# Nanobody substitutions against a bacterial TfoX N-terminal domain-containing protein

The target was a TfoX N-terminal domain-containing protein from bacteria, and the binder was a nanobody (VHH).

Target sequence: MPRKPAGKSTLKSNRTSVRKSAPAPDRKSDGFTEFVLDQLAEVRGVTCRAMFGGYGLYQNATFFGIIHRGRLYFKTDERTRTAYVARGMKPFRPNSKQTLKSYYEVPVEVIEDAEQLVTWATQASA

Starting nanobody sequence: QVQLVESGGGLVQAGGSLRLSCAASGFTSSNYVAAWFRRAPGKEREFVAAINLFFGTTYYTDSVKGRFTISRDHAKNTVSLQMNSLRPEDTAVYYCARARRSRRYDFTEGAAYWGQGTRVTVSA

A model of the two together, with the target as the first chain:
């Protein structure tokens, strides 16, 4: 489950993969994916596609993010990674044996602040 | 059609309590922030409290911290403001609002929906 247990989601999952639409069978993932896409609505060309047991986020042709099991990860480089690490964020581990060292979890306080999320997404897709 | 209906206002003595409620109907899943604002006589509308409906994170203006509590009832699609230790300066019309997006300290961007308000009067 996502790390935020406060709300209860009963949203049905019955979607196909389209722009800003995130049809996953997991109701928590569906709601989280919709939230993230709505927060990024002012970023032109953001789409998502099923991948890695979750969703990949693209700006036009550039893959910049991953949604997996209710968490959001953005592509980082040496310059941008510092802000993630300073907040205690960890790299994406799709399973117990693999780590995608370039992708770090986006903290909740950034996700829920649309201006910050857009800034971080723009950095990730640059 | 989106509707927000406030209730729970009234007259109360200083030191007393009131609980405001905001019932919402017609919303889709895309309205993720609920907030309370107030307008005192002769003053501009000011932010009181907000809650992110997805994460449950709460925010308060300094003058109400420790006295007011914003909460949600997801099953009833309502947001409440418990107001304790009320003071005469809390006298205002209180409005609930919903927004699709928020900035952490500016809850008016994207605010699309407002209730009509409920009056709270705190007598000295």
């Amino acid at each position: 489950m996502p790390r935020k247990p406060a709300g209860k989601s009963t949203l049905k999952s019955n979607r196909t993969s389209v722009r800003k639409s995130a049809p996953a069978p997991d109701r928590k993932s569906d709601g989280f994916t919709e939230f993230v896409l709505d927060q990024l609505a002012e970023v032109r060309g953001v789409t998502c596609r099923a991948m890695f047991g979750g969703y990949g986020l693209y700006q036009n042709a550039t893959f910049f993010g991953i949604i997996h099991r209710g968490r959001l990860y953005f592509k980082t480089d040496e310059r941008t990674r510092t802000a993630y690490v300073a907040r205690g964020m960890k790299p994406f581990r799709p399973n117990s044996k693999q780590t995608l060292k370039s992708y770090y979890e986006v903290p909740v306080e950034v996700i829920e602040d649309a201006e910050q999320l857009v800034t971080w997404a723009t950095q990730a897709s640059a | 059609q989106v509707q927000l209906v406030e209730s729970g206002g009234g007259l109360v003595q200083a030191g007393g309590s009131l609980r405001l409620s905001c019932a919402a109907s017609g919303f889709t899943s895309s309205n993720y922030v609920a907030a309370w604002f107030r307008r005192a006589p002769g003053k501009e509308r000011e932010f009181v409290a907000a809650i992110n409906l997805f994460f449950g994170t709460t925010y308060y203006t300094d003058s109400v911290k420790g006295r007011f509590t914003i909460s949600r009832d997801h099953a009833k699609n309502t947001v409440s403001l418990q107001m304790n230790s009320l003071r005469p300066e809390d006298t205002a019309v209180y409005y609930c609002a919903r927004a699709r997006r928020s900035r952490r300290y500016d809850f008016t961007e994207g605010a699309a929906y407002w209730g009509q308000g409920t009056r709270v009067t705190v007598s000295a």

Residues are numbered sequentially along each chain, not by an antibody scheme. The site on the target was mostly helical. It combined a nonpolar surface, including G31, F32, F35, V108 and I111, with polar and largely acidic residues such as D38, Q39, E42, E112 and E115.

In the starting nanobody, Y32 of CDR1 lay against target F35 and D38 and hydrogen-bonded to D38. In CDR2, F54 covered target G31, F32 and F35, while F55 rested on target F35, V108, I111 and E112. T57 and Y59 of the same loop formed hydrogen bonds to target E112. In CDR3, R101 hydrogen-bonded to the backbone of target Q39, and R103 formed a salt bridge with target E115.

All structures, and all gains or losses in binding, were estimated by computation rather than measured. Each step modified the template, meaning the best design up to that point.

## Step 1: F to Q at position 55, R to K at position 103

Predicted binding was weaker with F to Q at position 55 and R to K at position 103. The binder's F55 had sat against target F35, V108, I111 and E112, and its R103 had paired with target E115. The variant could not be placed reliably, so its contacts were unknown. Lysine keeps the positive charge, whereas glutamine puts a polar amide in place of a nonpolar ring. That made position 55 the likelier cause, although the two were not separated. The template was unchanged.

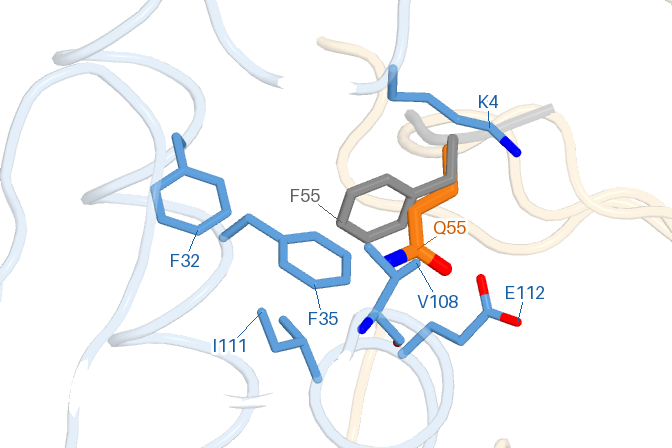
F to Q at position 55, overlaid on the earlier pose, with the old side chain in gray, the new one in orange and target residues including F35, V108, I111 and E112 in blue. Only one of the repeated predictions is pictured each time, with dashes for its possible hydrogen bonds; only those that persist from model to model count as bonds in the text.

## Step 2: R to K at position 100, S to D at position 102

The pair R to K at position 100 and S to D at position 102 scored below the template. Both CDR3 residues had been marginal contacts, with R100 grazing target D38 and S102 just reaching target Q39, D113 and A114. No dependable complex emerged for the variant. An added carboxylate may have been repelled by the acidic surface, but the lysine could also have contributed. Neither substitution was kept.

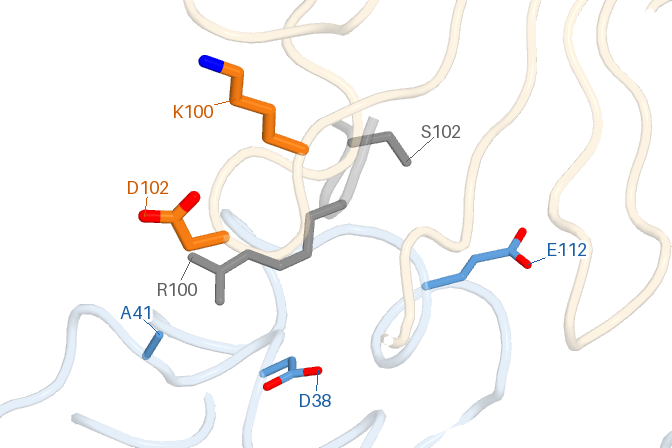
S to D at position 102 and R to K at position 100, overlaid on the earlier pose with target D38, A41 and E112.

## Step 3: Y to Q at position 32, R to N at position 101

Combining Y to Q at position 32 with R to N at position 101 was expected to reduce affinity. The binder's Y32 had offered a ring to target F35 and a hydrogen bond to target D38, while its R101 had engaged target Q39. The variant's placement was uncertain. Both new amides can form hydrogen bonds, but they lack the aromatic face of tyrosine and the reach and charge of arginine, and either loss might have mattered. The starting design remained the template.

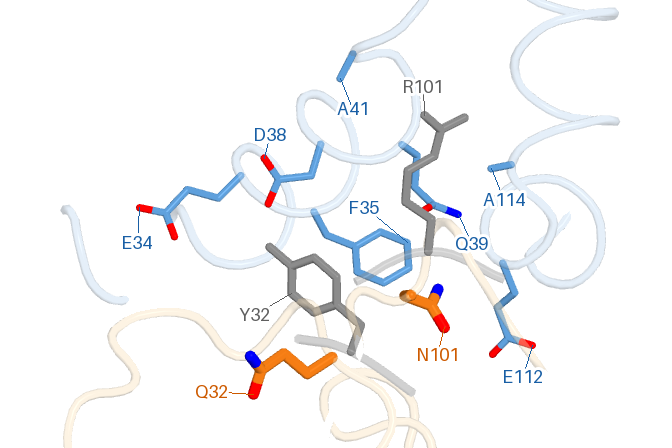
R to N at position 101 and Y to Q at position 32, with target residues including F35, D38 and Q39.

## Step 4: R to Y at position 100

On its own, R to Y at position 100 was predicted to be harmful. The arginine had only brushed target D38, and the tyrosine variant had no well-defined binding mode. So light a contact did not readily explain the result. A positive charge near the acidic helix may have been useful, or the ring may have disturbed CDR3. The binder kept R100.

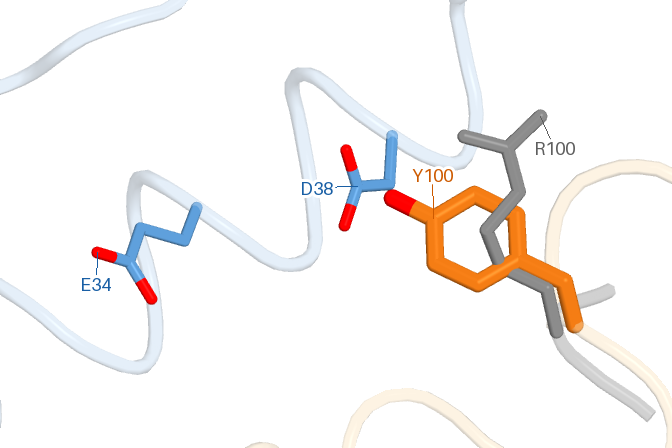
R to Y at position 100, overlaid on the earlier pose beside target E34 and D38.

## Step 5: N to T at position 31

The modelled interaction got stronger with N to T at position 31. Neither residue made a persistent target contact from this CDR1 position. However, the nanobody shifted on the site, and its S102 gained packing against target F35, a backbone hydrogen bond to target Q39 and a hydrogen bond to the backbone of target E112. The effect therefore appeared indirect. Threonine branches close to the backbone and may have altered the shape of CDR1 enough to let CDR3 settle closer. This variant became the template.

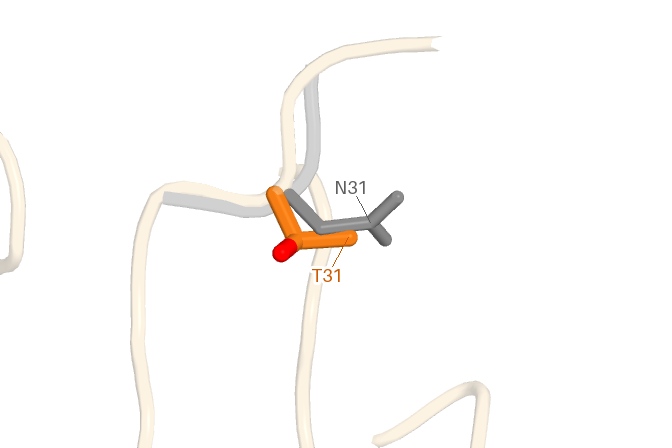
N to T at position 31, with the old binder overlaid on the new pose and no target residue near enough to be drawn.

## Step 6: S to L at position 102

With S to L at position 102, predicted binding was much weaker. In the template, the serine fitted against target F35 and E112 and was hydrogen-bonded to target Q39 and the backbones of target E112 and A114. The leucine variant found no convincing position on the site. Leucine has no hydroxyl and needs more room, so it probably could not sit this close to the target's main chain, even with a nonpolar neighbor in target F35. The substitution was discarded.

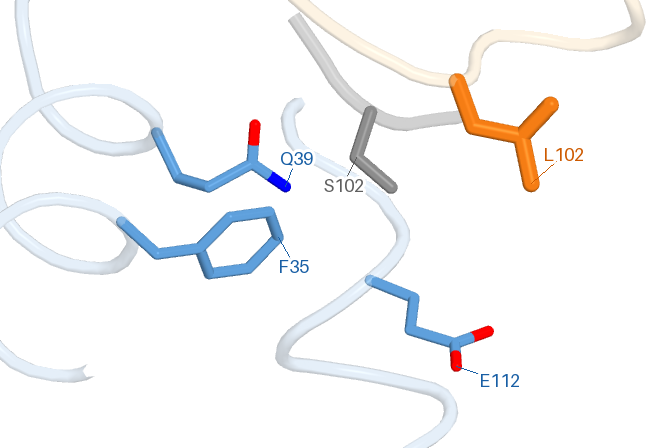
S to L at position 102, with target F35, Q39 and E112.

## Step 7: Y to S at position 105, D to N at position 106

Together, Y to S at position 105 and D to N at position 106 were expected to enhance affinity. The binder's Y105 had made glancing contact with target D113 and Q116, while S105 made no lasting contact. Position 106, also in CDR3, had none before or after. The contacts thus offered no clear explanation. Removing a negative charge may have eased the approach to an acidic site, or the smaller residue at 105 may have suited the loop. Both substitutions were carried forward.

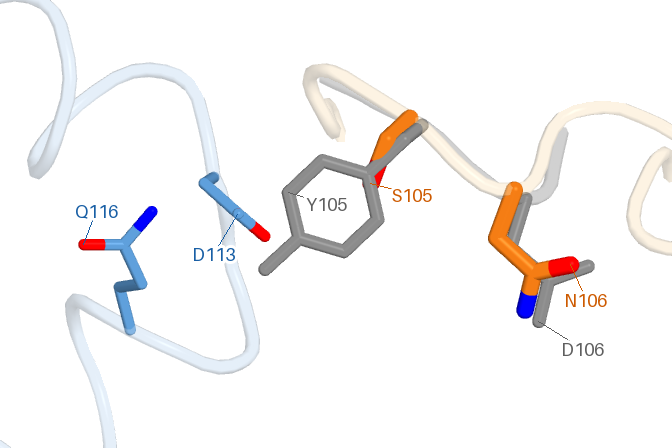
Y to S at position 105 and D to N at position 106, with target D113 and Q116.

## Step 8: R to Y at position 101

The variant with R to Y at position 101 scored far below the template. By this stage, the binder's R101 formed a salt bridge with target E42, lay against target E42 and A114, and hydrogen-bonded to the backbone of target Q39. With tyrosine, the complex could not be modelled with confidence. A rigid, neutral ring cannot form that salt bridge, which suggested that the position depended on arginine's charge and flexible length. R101 was retained.

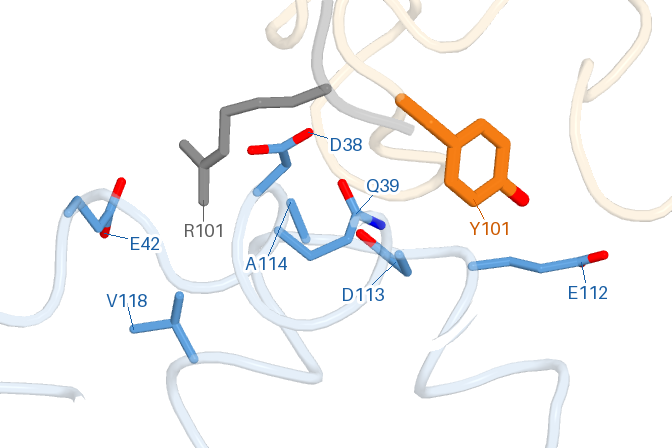
R to Y at position 101, overlaid on the earlier pose with target residues including Q39, E42 and A114.

## Step 9: S to T at position 102, R to S at position 103

The modelled interaction got much weaker after S to T at position 102 and R to S at position 103. The binder's T102 preserved the backbone hydrogen bonds to target Q39 and A114, but lost serine's packing against target F35 and E112 and its hydrogen bond to the E112 backbone. At binder position 103, a main-chain hydrogen bond with target E112 gave way to hydrogen bonds with target D113 and E115. The nanobody also moved, and its R104 lost a salt bridge with target E112.

The new hydrogen bonds apparently did not make up for these losses. Threonine's extra methyl group may have crowded the loop out of place, and the loss of a positive charge may also have counted. The template stayed as it was.

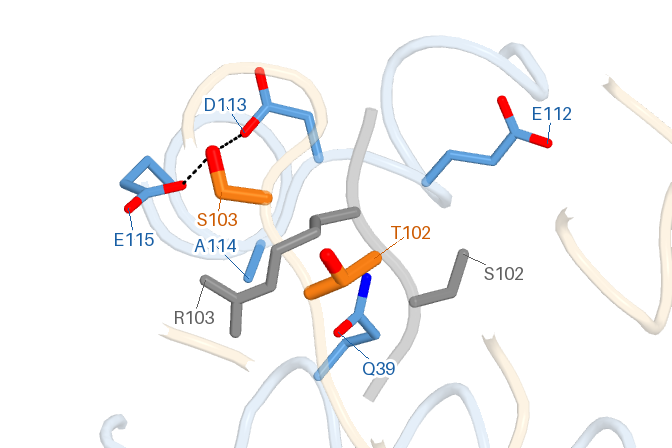
S to T at position 102 and R to S at position 103, with the old binder overlaid on the new pose near target Q39, E112, D113, A114 and E115.

## Step 10: F to D at position 54, S to Q at position 102, R to Y at position 103

The combination of F to D at position 54, S to Q at position 102 and R to Y at position 103 was predicted to be very harmful. The binder's F54 had covered target G31, F32 and F35, while its S102 and R103 had held CDR3 against the target backbone around E112 and A114. No reliable arrangement was obtained for the variant. Aspartate would be costly to bury on a nonpolar patch, glutamine is much longer than serine, and tyrosine removes a positive charge. Any of these could have contributed, and none was kept.

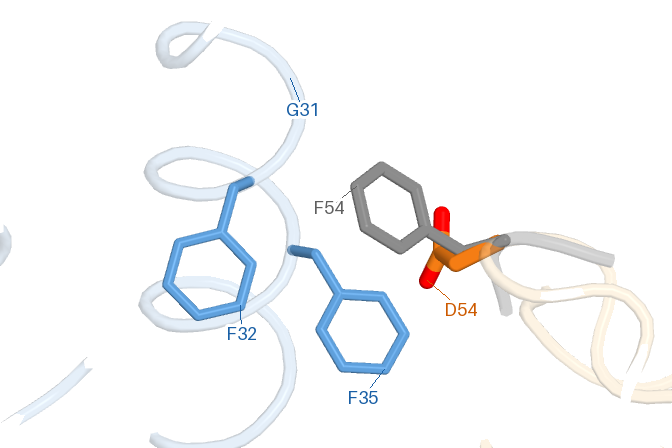
F to D at position 54, overlaid on the earlier pose with target G31, F32 and F35.

## Step 11: A to S at position 34, A to G at position 99, A to D at position 112

Predicted binding was stronger with A to S at position 34, A to G at position 99 and A to D at position 112 of the binder. The first lay in CDR1 and the others in CDR3, and none touched the target consistently before or after. The binding geometry shifted, but direct contacts did not account for the gain. A change in how the loops were supported or could bend was one possibility. No single substitution could be credited, and all three entered the template.

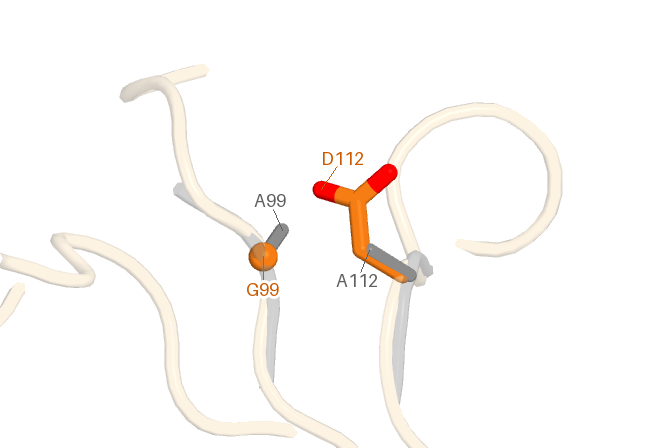
A to D at binder position 112 and A to G at position 99, with the old binder overlaid on the new pose and no target residue close enough to show.

## Step 12: Y to R at position 32, S to H at position 102

Introducing Y to R at position 32 and S to H at position 102 was expected to reduce affinity sharply. The binder's Y32 and S102 had both leaned on target F35, with the tyrosine hydrogen-bonded to target D38 and the serine to target Q39, E112 and A114. Where the variant would sit was unclear. Arginine might in principle pair with target D38, but it gave up the aromatic ring, and histidine was probably too bulky for the serine's place. The pair was dropped.

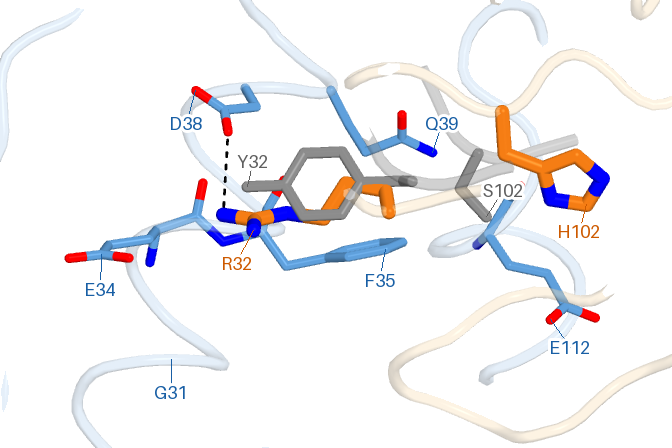
S to H at position 102 and Y to R at position 32, with target residues including F35, D38, Q39 and E112.

## Step 13: G to P at position 99, S to Y at position 105

A design carrying G to P at position 99 and S to Y at position 105 scored far below the template. Neither original CDR3 residue had a stable target contact, and the variant lacked a trustworthy placement, so contacts did not explain the loss. Proline restricts the backbone far more than glycine and may have distorted the start of the loop. Restoring tyrosine also undid part of step 7, so the proline could not be assigned the whole effect. The template kept G99 and S105.

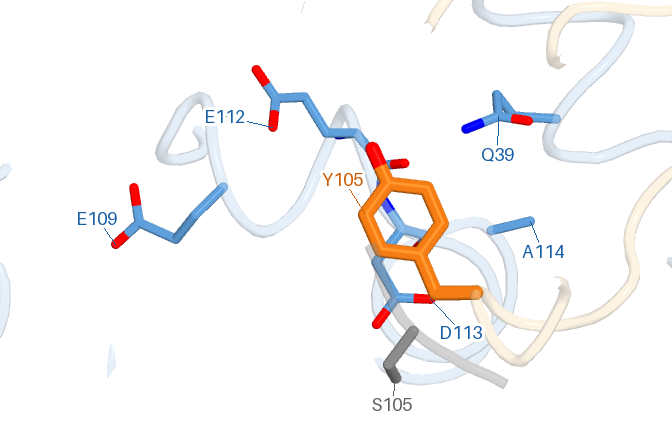
S to Y at position 105, overlaid on the earlier pose with target residues including E109, E112 and D113.

## Step 14: F to T at position 54

The single substitution F to T at position 54 made the modelled interaction much weaker. The phenylalanine had spread across target G31, F32 and F35, and no clear binding mode remained with threonine. Glycine leaves an open spot on a helix, where a ring can lie close and meet neighboring aromatic residues. Threonine was probably too small and polar to fill that role. Unlike step 10, this step isolated position 54, and F54 stayed in the template.

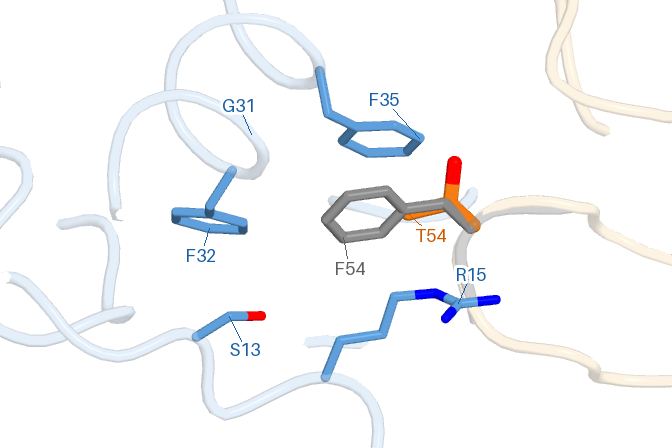
F to T at position 54, overlaid on the earlier pose with target residues including G31, F32 and F35.

## Step 15: Y to W at position 32, F to E at position 55

Y to W at position 32, together with F to E at position 55, was predicted to be strongly harmful. The binder's Y32 had contacted target F35 and D38, and its F55 had rested on target F35, V108, I111 and E112. The variant's contacts could not be established. Glutamate would bring a negative charge onto nonpolar residues and close to target E112, a plausible cause of the loss. Tryptophan remains aromatic, but it is larger and lacks tyrosine's hydroxyl, so it may have shared the responsibility. Neither was adopted.

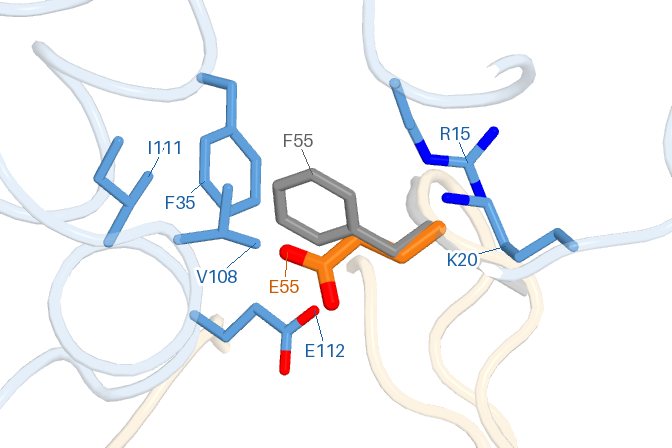
F to E at position 55, overlaid on the earlier pose with target residues including F35, V108, I111 and E112.

## The final design and what the predictions favored

The best design was the template from step 11. It carried N to T at position 31, A to S at 34, A to G at 99, Y to S at 105, D to N at 106 and A to D at 112. It scored far above the starting nanobody, and its interface was predicted with moderate confidence.

Final nanobody sequence: QVQLVESGGGLVQAGGSLRLSCAASGFTSSTYVSAWFRRAPGKEREFVAAINLFFGTTYYTDSVKGRFTISRDHAKNTVSLQMNSLRPEDTAVYYCARGRRSRRSNFTEGADYWGQGTRVTVSA

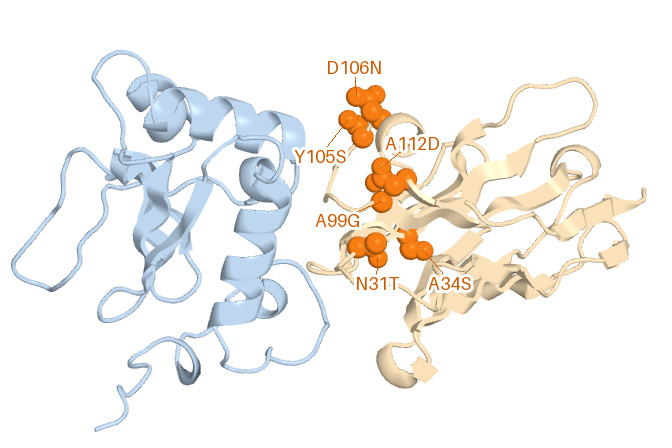
The whole final complex, with the target in pale blue, the binder in pale orange and the side chains that differ from the start as orange spheres.

The predictions favored aromatic side chains gathered around target F35. The binder's F54 also covered target G31 and F32, its F55 extended to target V108, I111 and E112, and its Y32 added a hydrogen bond to target D38. The evidence was most direct for F54, since the other two were changed only alongside other substitutions.

In CDR3, the predictions favored a small hydrogen-bonding residue flanked by arginines. S102 fitted against target F35 and bonded to target Q39, E112 and A114. R101, R103 and R104 formed salt bridges with target E42, E115 and E112, respectively. The charge match was imperfect, as the binder's E109 lay close to target E115, a possible repulsion that was never tested.

Every accepted substitution lay at a position with little or no direct target contact. For this site, the predictions therefore favored adjusting the surrounding loop residues while preserving the aromatic cluster, the serine and the arginines. They argued against polar or acidic residues at binder positions 54 and 55, side chains larger than serine at 102, tyrosine in place of arginine at 100 or 101 and, less certainly, proline at 99.